Researcher: The target is a helix-turn-helix domain protein, with the sequence MRKASENIRAILAENIRNFRHKKNFSQEELAEKCGLHRTYIGSVERGERNVTLSTLEVLASTLGVSVPELLSKDARP

The starting design is an 84-residue minibinder: SEAEQESIILLLEIGQSVRDAEDPGIKAKYLALMNEFYSRFKSIMRLVNGAKSPEERNRHEARLRDLNAEHARRLQAIKEEAAQ

The predicted pose of the binder on its target:
């Protein structure tokens, strides 16, 4: 049985990846703009890490969305 | 911390409920819950991150656990209303 946290990591990973692609950022470019390490971004996008609220806020700001939007797979236009 | 991760999970769950809701009244209730929870979550996390001792941090994390429990109950209540 999969744990709920593993499912949520996958959802967040997909959302970060999708918003990053919408901005045409590589993982390295996103990391640089966030002040995070590229390998950290990679691990988050593979669903391998939980994130803190602070990290979510930096990612959302950099990607031009709110934190709730970053956690929402299908934000209505 | 474990409490912070629970808060993030809950925020995502409430957001999923907003997206899945078709009834505008129910959707508005979920959205209001999400906005209130997120606002309170941010405020408590500023206190957690600014804590000057483990004891102070524990007090604020206890508040976060209480916030999580409260909003999880309110989420469930909205889900039960939507199922009627």
């Amino acid at each position: 049985m999969r744990k709920a946290s593993e499912n949520i990591r996958a959802i967040l990973a997909e959302n970060i990846r999708n918003f990053r692609h919408k901005k045409n950022f590589s993982q390295e470019e996103l990391a640089e703009k966030c002040g995070l390490h590229r390998t950290y971004i990679g691990s988050v996008e593979r669903g391998e890490r939980n994130v803190t609220l602070s990290t979510l806020e930096v990612l959302a700001s950099t990607l031009g969305v709110s934190v709730p939007e970053l956690l929402s797979k299908d934000a209505r236009p | 911390s474990e409490a912070e991760q629970e808060s993030i999970i809950l925020l995502l769950e409430i957001g999923q409920s907003v997206r899945d809701a078709e009834d505008p009244g129910i959707k508005a209730k979920y959205l209001a819950l999400m906005n209130e929870f997120y606002s309170r979550f941010k405020s408590i996390m500023r206190l957690v991150n600014g804590a000057k001792s483990p004891e102070e941090r524990n007090r604020h994390e206890a508040r976060l656990r209480d916030l999580n429990a409260e909003h999880a109950r309110r989420l469930q209540a909205i889900k039960e209303e939507a199922a009627q």

Modeller: Every structure and binding effect discussed here is predicted, not measured.

Researcher: The first round edits the binder with Leu12Trp. What happens?

Modeller: It ranks about level with the starting design, which remains our template. Binder Leu12, in helix 1, rests against target Ile8, Ile11 and Leu71. Tryptophan keeps those partners and adds target Asn7, so the ring seems to fit without adding any benefit.

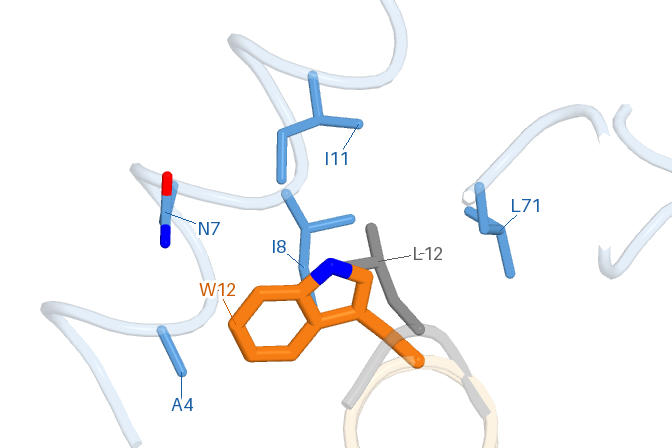
Leu12Trp, with the old side chain gray, the new one orange, and target residues including Asn7, Ile8, Ile11 and Leu71 blue. Only one of the repeated predictions is pictured each time, with dashes for its possible hydrogen bonds; the text counts only contacts that most of the models share.

Researcher: What about Gly15Ala with Ser39Ala?

Modeller: The predicted effect is neutral, and the template stays. Binder Ala15 reaches target Leu71 and Ser72, where glycine has no lasting contact; position 39 engages the target in neither form. Binder Arg19 also ends up near target Arg76, and repulsion may offset the new packing.

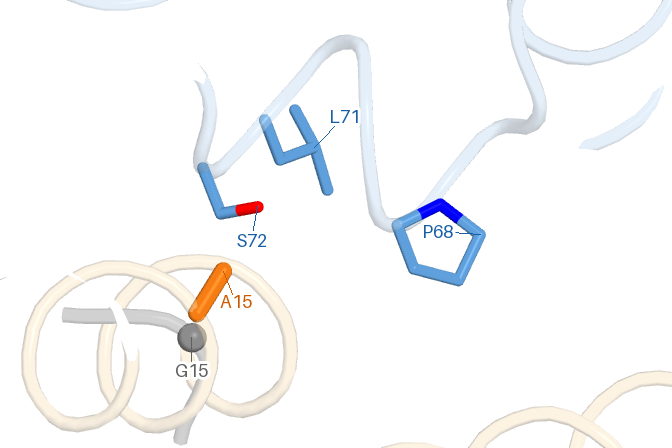
Gly15Ala beside target Pro68, Leu71 and Ser72.

Researcher: And Tyr38Arg, in helix 2?

Modeller: That scores far below the template and is dropped. The tyrosine lies against target Val67 and Pro68, whereas the arginine variant cannot be placed reliably. A flexible, charged side chain is probably a poor cover for this nonpolar patch.

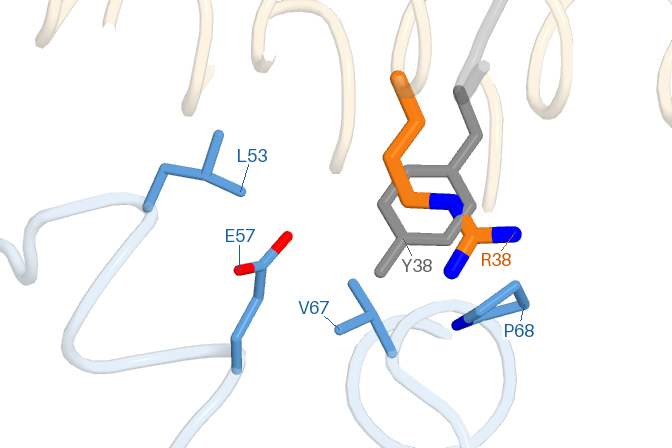
Tyr38Arg with target Leu53, Glu57, Val67 and Pro68.

Researcher: How does Ile8Leu fare?

Modeller: Predicted affinity is higher, and this becomes the template. Isoleucine contacts target Thr52 and Leu56; leucine keeps only Leu56. Meanwhile binder Glu6 gains target Met1, and binder Ile9 trades target Ser5 for Ala4. Branching farther from the backbone may let helix 1 settle more comfortably.

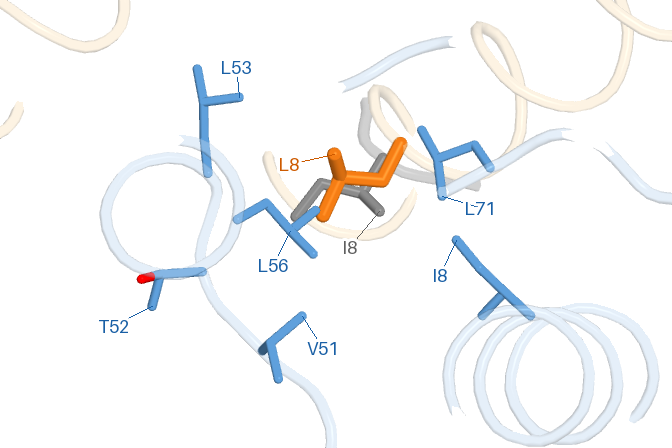
Ile8Leu among target Thr52, Leu53, Leu56 and Leu71.

Researcher: What does Leu8Ile with Arg46Ala do?

Modeller: The pair ranks worse, so neither edit is kept. Isoleucine touches target Thr52 and Leu71 as well as Leu56, while binder position 46 has no stable contact either way. The previous round points to the reversal at position 8 as the likely cost: more contacts need not mean a better fit.

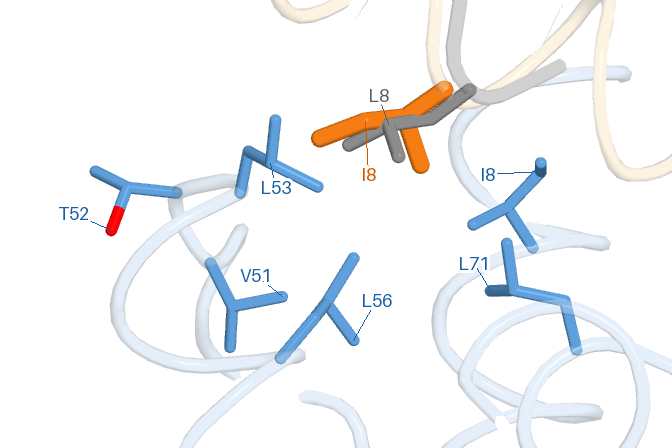
Leu8Ile near target Thr52, Leu56 and Leu71.

Researcher: What comes of Phe41Trp?

Modeller: It is predicted to destabilize the complex greatly, and phenylalanine stays. Binder Phe41 leans on target Leu53 from helix 2. With tryptophan the binding arrangement is uncertain, perhaps because the larger ring has no room.

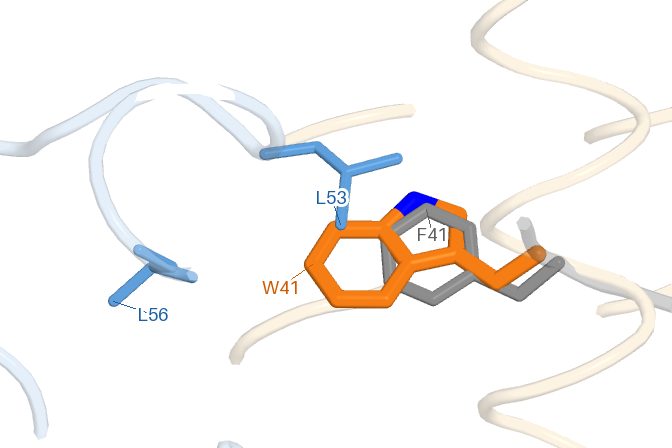
Phe41Trp beside target Leu53 and Leu56.

Researcher: And Arg19Asn, in helix 1?

Modeller: Predicted affinity is much lower, so the template holds. Arginine packs against target Ser72 and hydrogen-bonds to it, but asparagine only grazes it. The shorter, uncharged side chain probably lacks the reach.

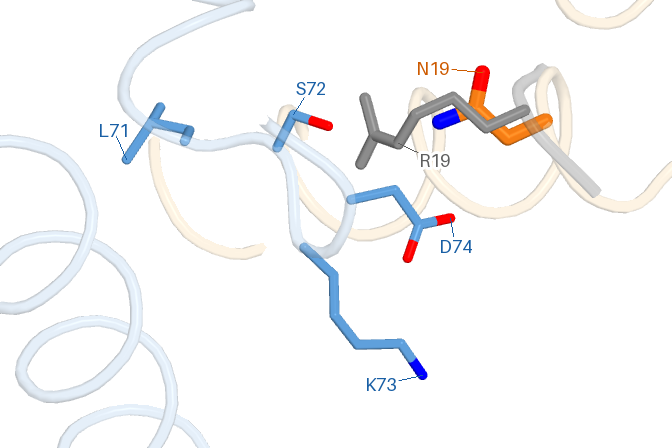
Arg19Asn with target Leu71, Ser72, Lys73 and Asp74.

Researcher: What about Leu12Gly?

Modeller: It scores above the template and replaces it. Glycine gives up leucine's packing against target Ile8, Ile11 and Leu71, merely brushing Leu71 and Ser72. However, binder Leu8 gains target Leu53 and Leu71, and binder Ile9 regains target Ser5, although binder Arg19 loses its packing against target Ser72. Since tryptophan and leucine rank alike here, size gives no simple trend; removing the side chain altogether may let the helix reseat.

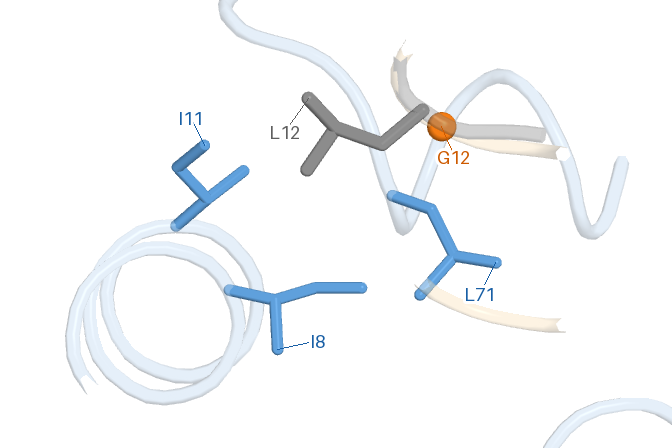
Leu12Gly opposite target Ile8, Ile11 and Leu71.

Researcher: How do Glu4Arg and Gln16Met do together?

Modeller: The predicted effect is strongly negative, and both are discarded. Binder Glu4 contacts target Thr52 and hydrogen-bonds to the Leu53 backbone; arginine bonds to the target's Val51 backbone instead. Methionine keeps glutamine's packing against target Ser72 and Lys73 but loses its hydrogen bond to the Lys73 backbone. Binder Gln5 also lets go of target Asn50 and Val51, and binder Leu8 of target Leu53. New contacts, including a hydrogen bond from the binder's Gly12 backbone to target Ser72, apparently cannot compensate. Neither edit can be blamed alone.

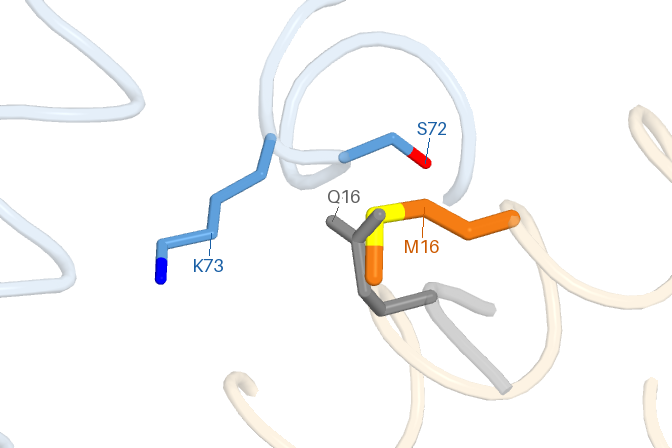
Gln16Met next to target Ser72 and Lys73.

Researcher: And Gly15Met with Arg19Lys?

Modeller: They are predicted to stabilize the complex, and both enter the template. Where glycine hardly reaches target Ser72, methionine spreads across Pro68, Glu69 and Ser72. Lysine keeps arginine's hydrogen bonds to target Ser72 and the Lys73 backbone. It gives up packing against target Asp74 and Ala75, but adds a bond to the Asp74 backbone, plus packing and a salt bridge with Glu69. Binder Gln16 loses its packing against target Lys73. Filling space and pairing charges could both help, but this round cannot separate them.

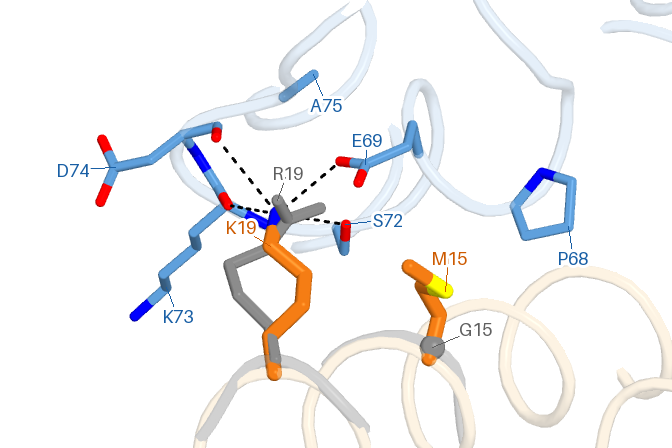
Gly15Met and Arg19Lys with target Pro68, Glu69, Ser72, Lys73 and Asp74.

Researcher: What happens with Phe41Tyr and Lys42Ser?

Modeller: The design ranks far worse and is set aside. In the template, binder Phe41 meets target Leu53, while binder Lys42 only skims target Leu53 and Glu57. The variant has no dependable placement. A hydroxyl at a nonpolar contact may be costly, though the loss of lysine could also matter.

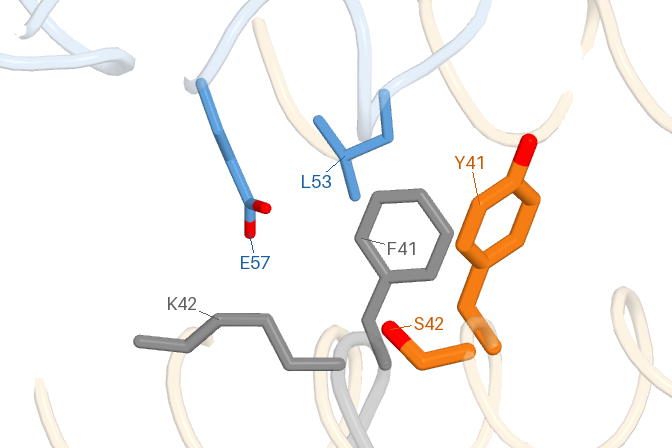
Phe41Tyr and Lys42Ser near target Leu53 and Glu57.

Researcher: How about Leu8Ala?

Modeller: Predicted affinity is lower, so leucine stays. It spans target Leu53, Leu56 and Leu71, whereas alanine scarcely reaches Leu71, probably leaving this hydrophobic patch underfilled. Binder Glu6 also loses target Met1, while binder Gln16 regains packing against target Lys73.

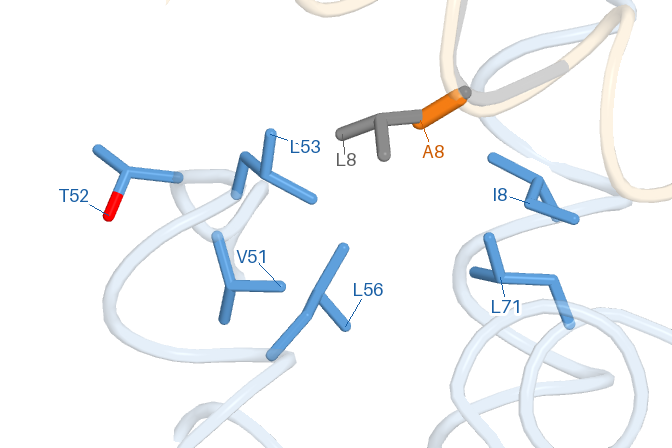
Leu8Ala among target Leu53, Leu56 and Leu71.

Researcher: And Gly12Ala?

Modeller: It scores below the template, which keeps glycine. Alanine gains packing against target Ile8 and Leu71, but binder Leu8 loses target Leu71, and binder Met15 and Lys19 stop packing against target Glu69. Even a methyl group seems to shift the helix at its neighbours' expense.

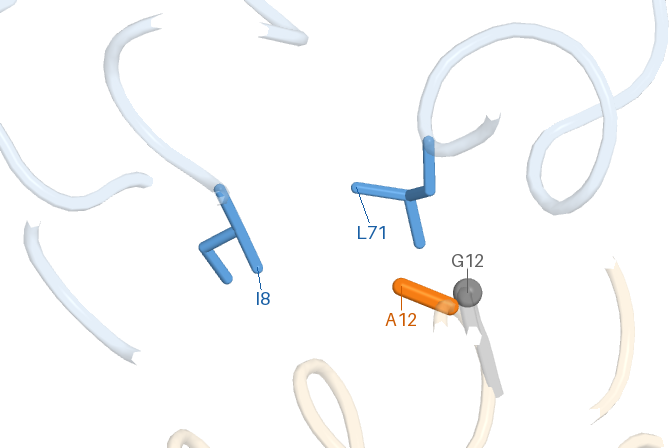
Gly12Ala facing target Ile8 and Leu71.

Researcher: What do Leu8Trp and Lys19Tyr give?

Modeller: A large negative predicted effect, so neither carries forward. No trustworthy arrangement emerges. Tryptophan may crowd the target leucines that binder Leu8 fits against, and tyrosine cannot replace lysine's salt bridge with target Glu69, but their shares of the loss are unknown.

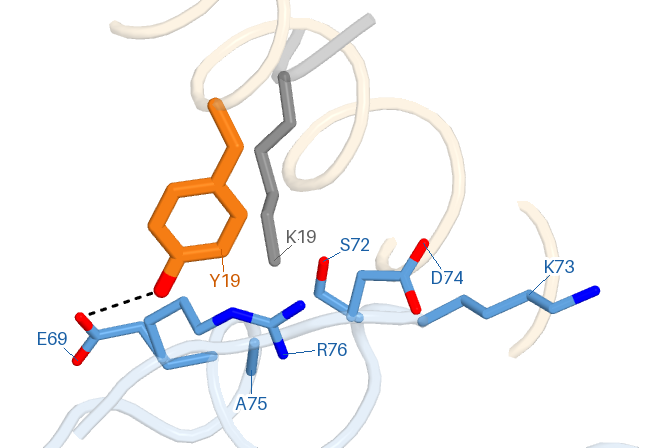
Lys19Tyr beside target Glu69, Ser72, Lys73 and Asp74.

Researcher: How does Ile9Val compare?

Modeller: Predicted affinity is about unchanged, and the template keeps isoleucine. Valine retains target Ile8 but loses target Ala4 and Ser5, suggesting that those contacts contribute little.

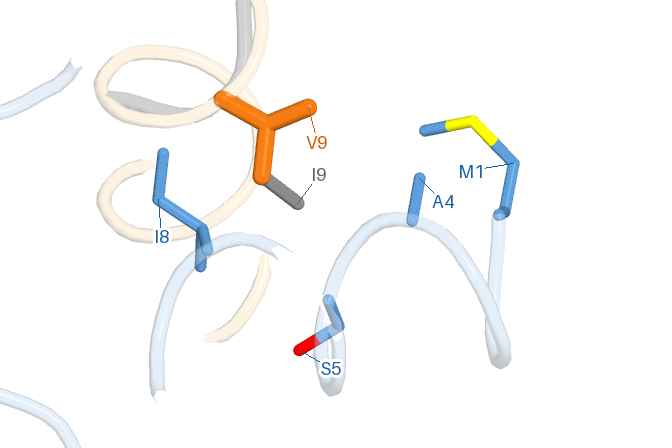
Ile9Val with target Met1, Ala4, Ser5 and Ile8.

Researcher: What about Leu8Tyr with Tyr38Gln?

Modeller: That ranks far worse and is not adopted. The template's Leu8 covers target Leu53, Leu56 and Leu71, and its Tyr38 covers target Val67 and Pro68. The variant's position is too uncertain to read contacts from. Crowding at position 8, lost ring packing at 38, or both could be responsible.

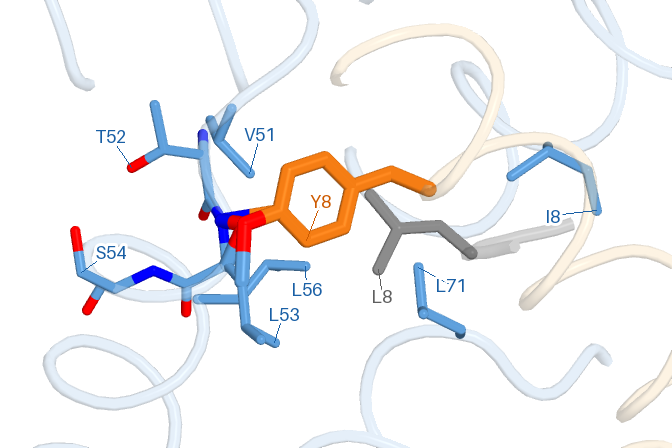
Leu8Tyr near target Thr52, Leu53, Leu56 and Leu71.

Researcher: And Gln16Arg?

Modeller: It is predicted to destabilize the complex, so glutamine remains. Glutamine rests against target Ser72 and hydrogen-bonds to the Lys73 backbone, while arginine makes only glancing contact with either. Binder Met15 and Lys19 also lose packing against target Glu69. The longer, positive side chain may sit poorly against this loop.

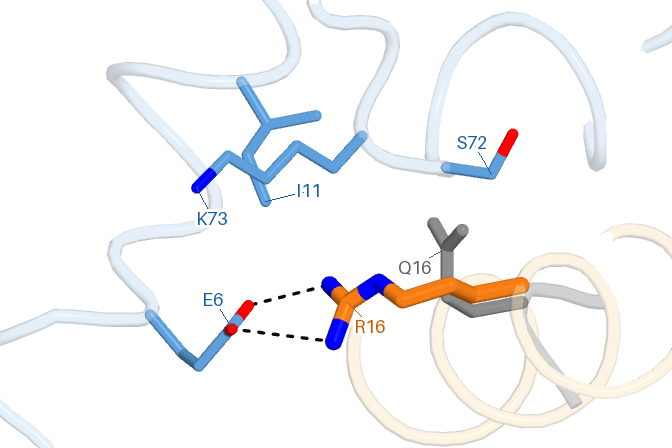
Gln16Arg with target Glu6, Ile11, Ser72 and Lys73.

Researcher: Which design is best overall?

Modeller: The template carrying Ile8Leu, Leu12Gly, Gly15Met and Arg19Lys. It ranks far better than the start, and its interface is predicted with confidence. Its sequence is SEAEQESLILLGEIMQSVKDAEDPGIKAKYLALMNEFYSRFKSIMRLVNGAKSPEERNRHEARLRDLNAEHARRLQAIKEEAAQ

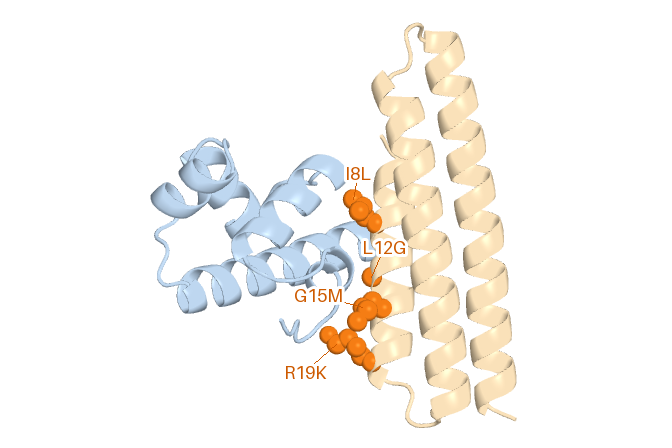
The final complex, with the target pale blue, the binder pale orange and side chains that differ from the start as orange spheres.

Researcher: What does this target want from a binder?

Modeller: The predictions favor closely fitted nonpolar packing flanked by hydrogen bonds. On binder helix 1, that means leucine at 8 against target Leu53, Leu56 and Leu71, glycine at 12, and either isoleucine or valine at 9. Methionine at 15 and lysine at 19 are favored as a pair, covering target Pro68 and Ser72 and matching the charge of Glu69. Binder Glu4, Gln5 and Gln16 supply hydrogen bonds to the target's backbone. On helix 2, the favored design keeps Tyr38 over target Val67 and Pro68, and Phe41 against target Leu53.

The predictions argue against alanine or isoleucine at binder position 8, alanine at 12, arginine at 16 or 38, asparagine at 19 and tryptophan at 41. Aromatic rings at 8 or 19, arginine at 4, glutamine at 38 and tyrosine at 41 also look unfavorable, though that evidence comes only from paired edits.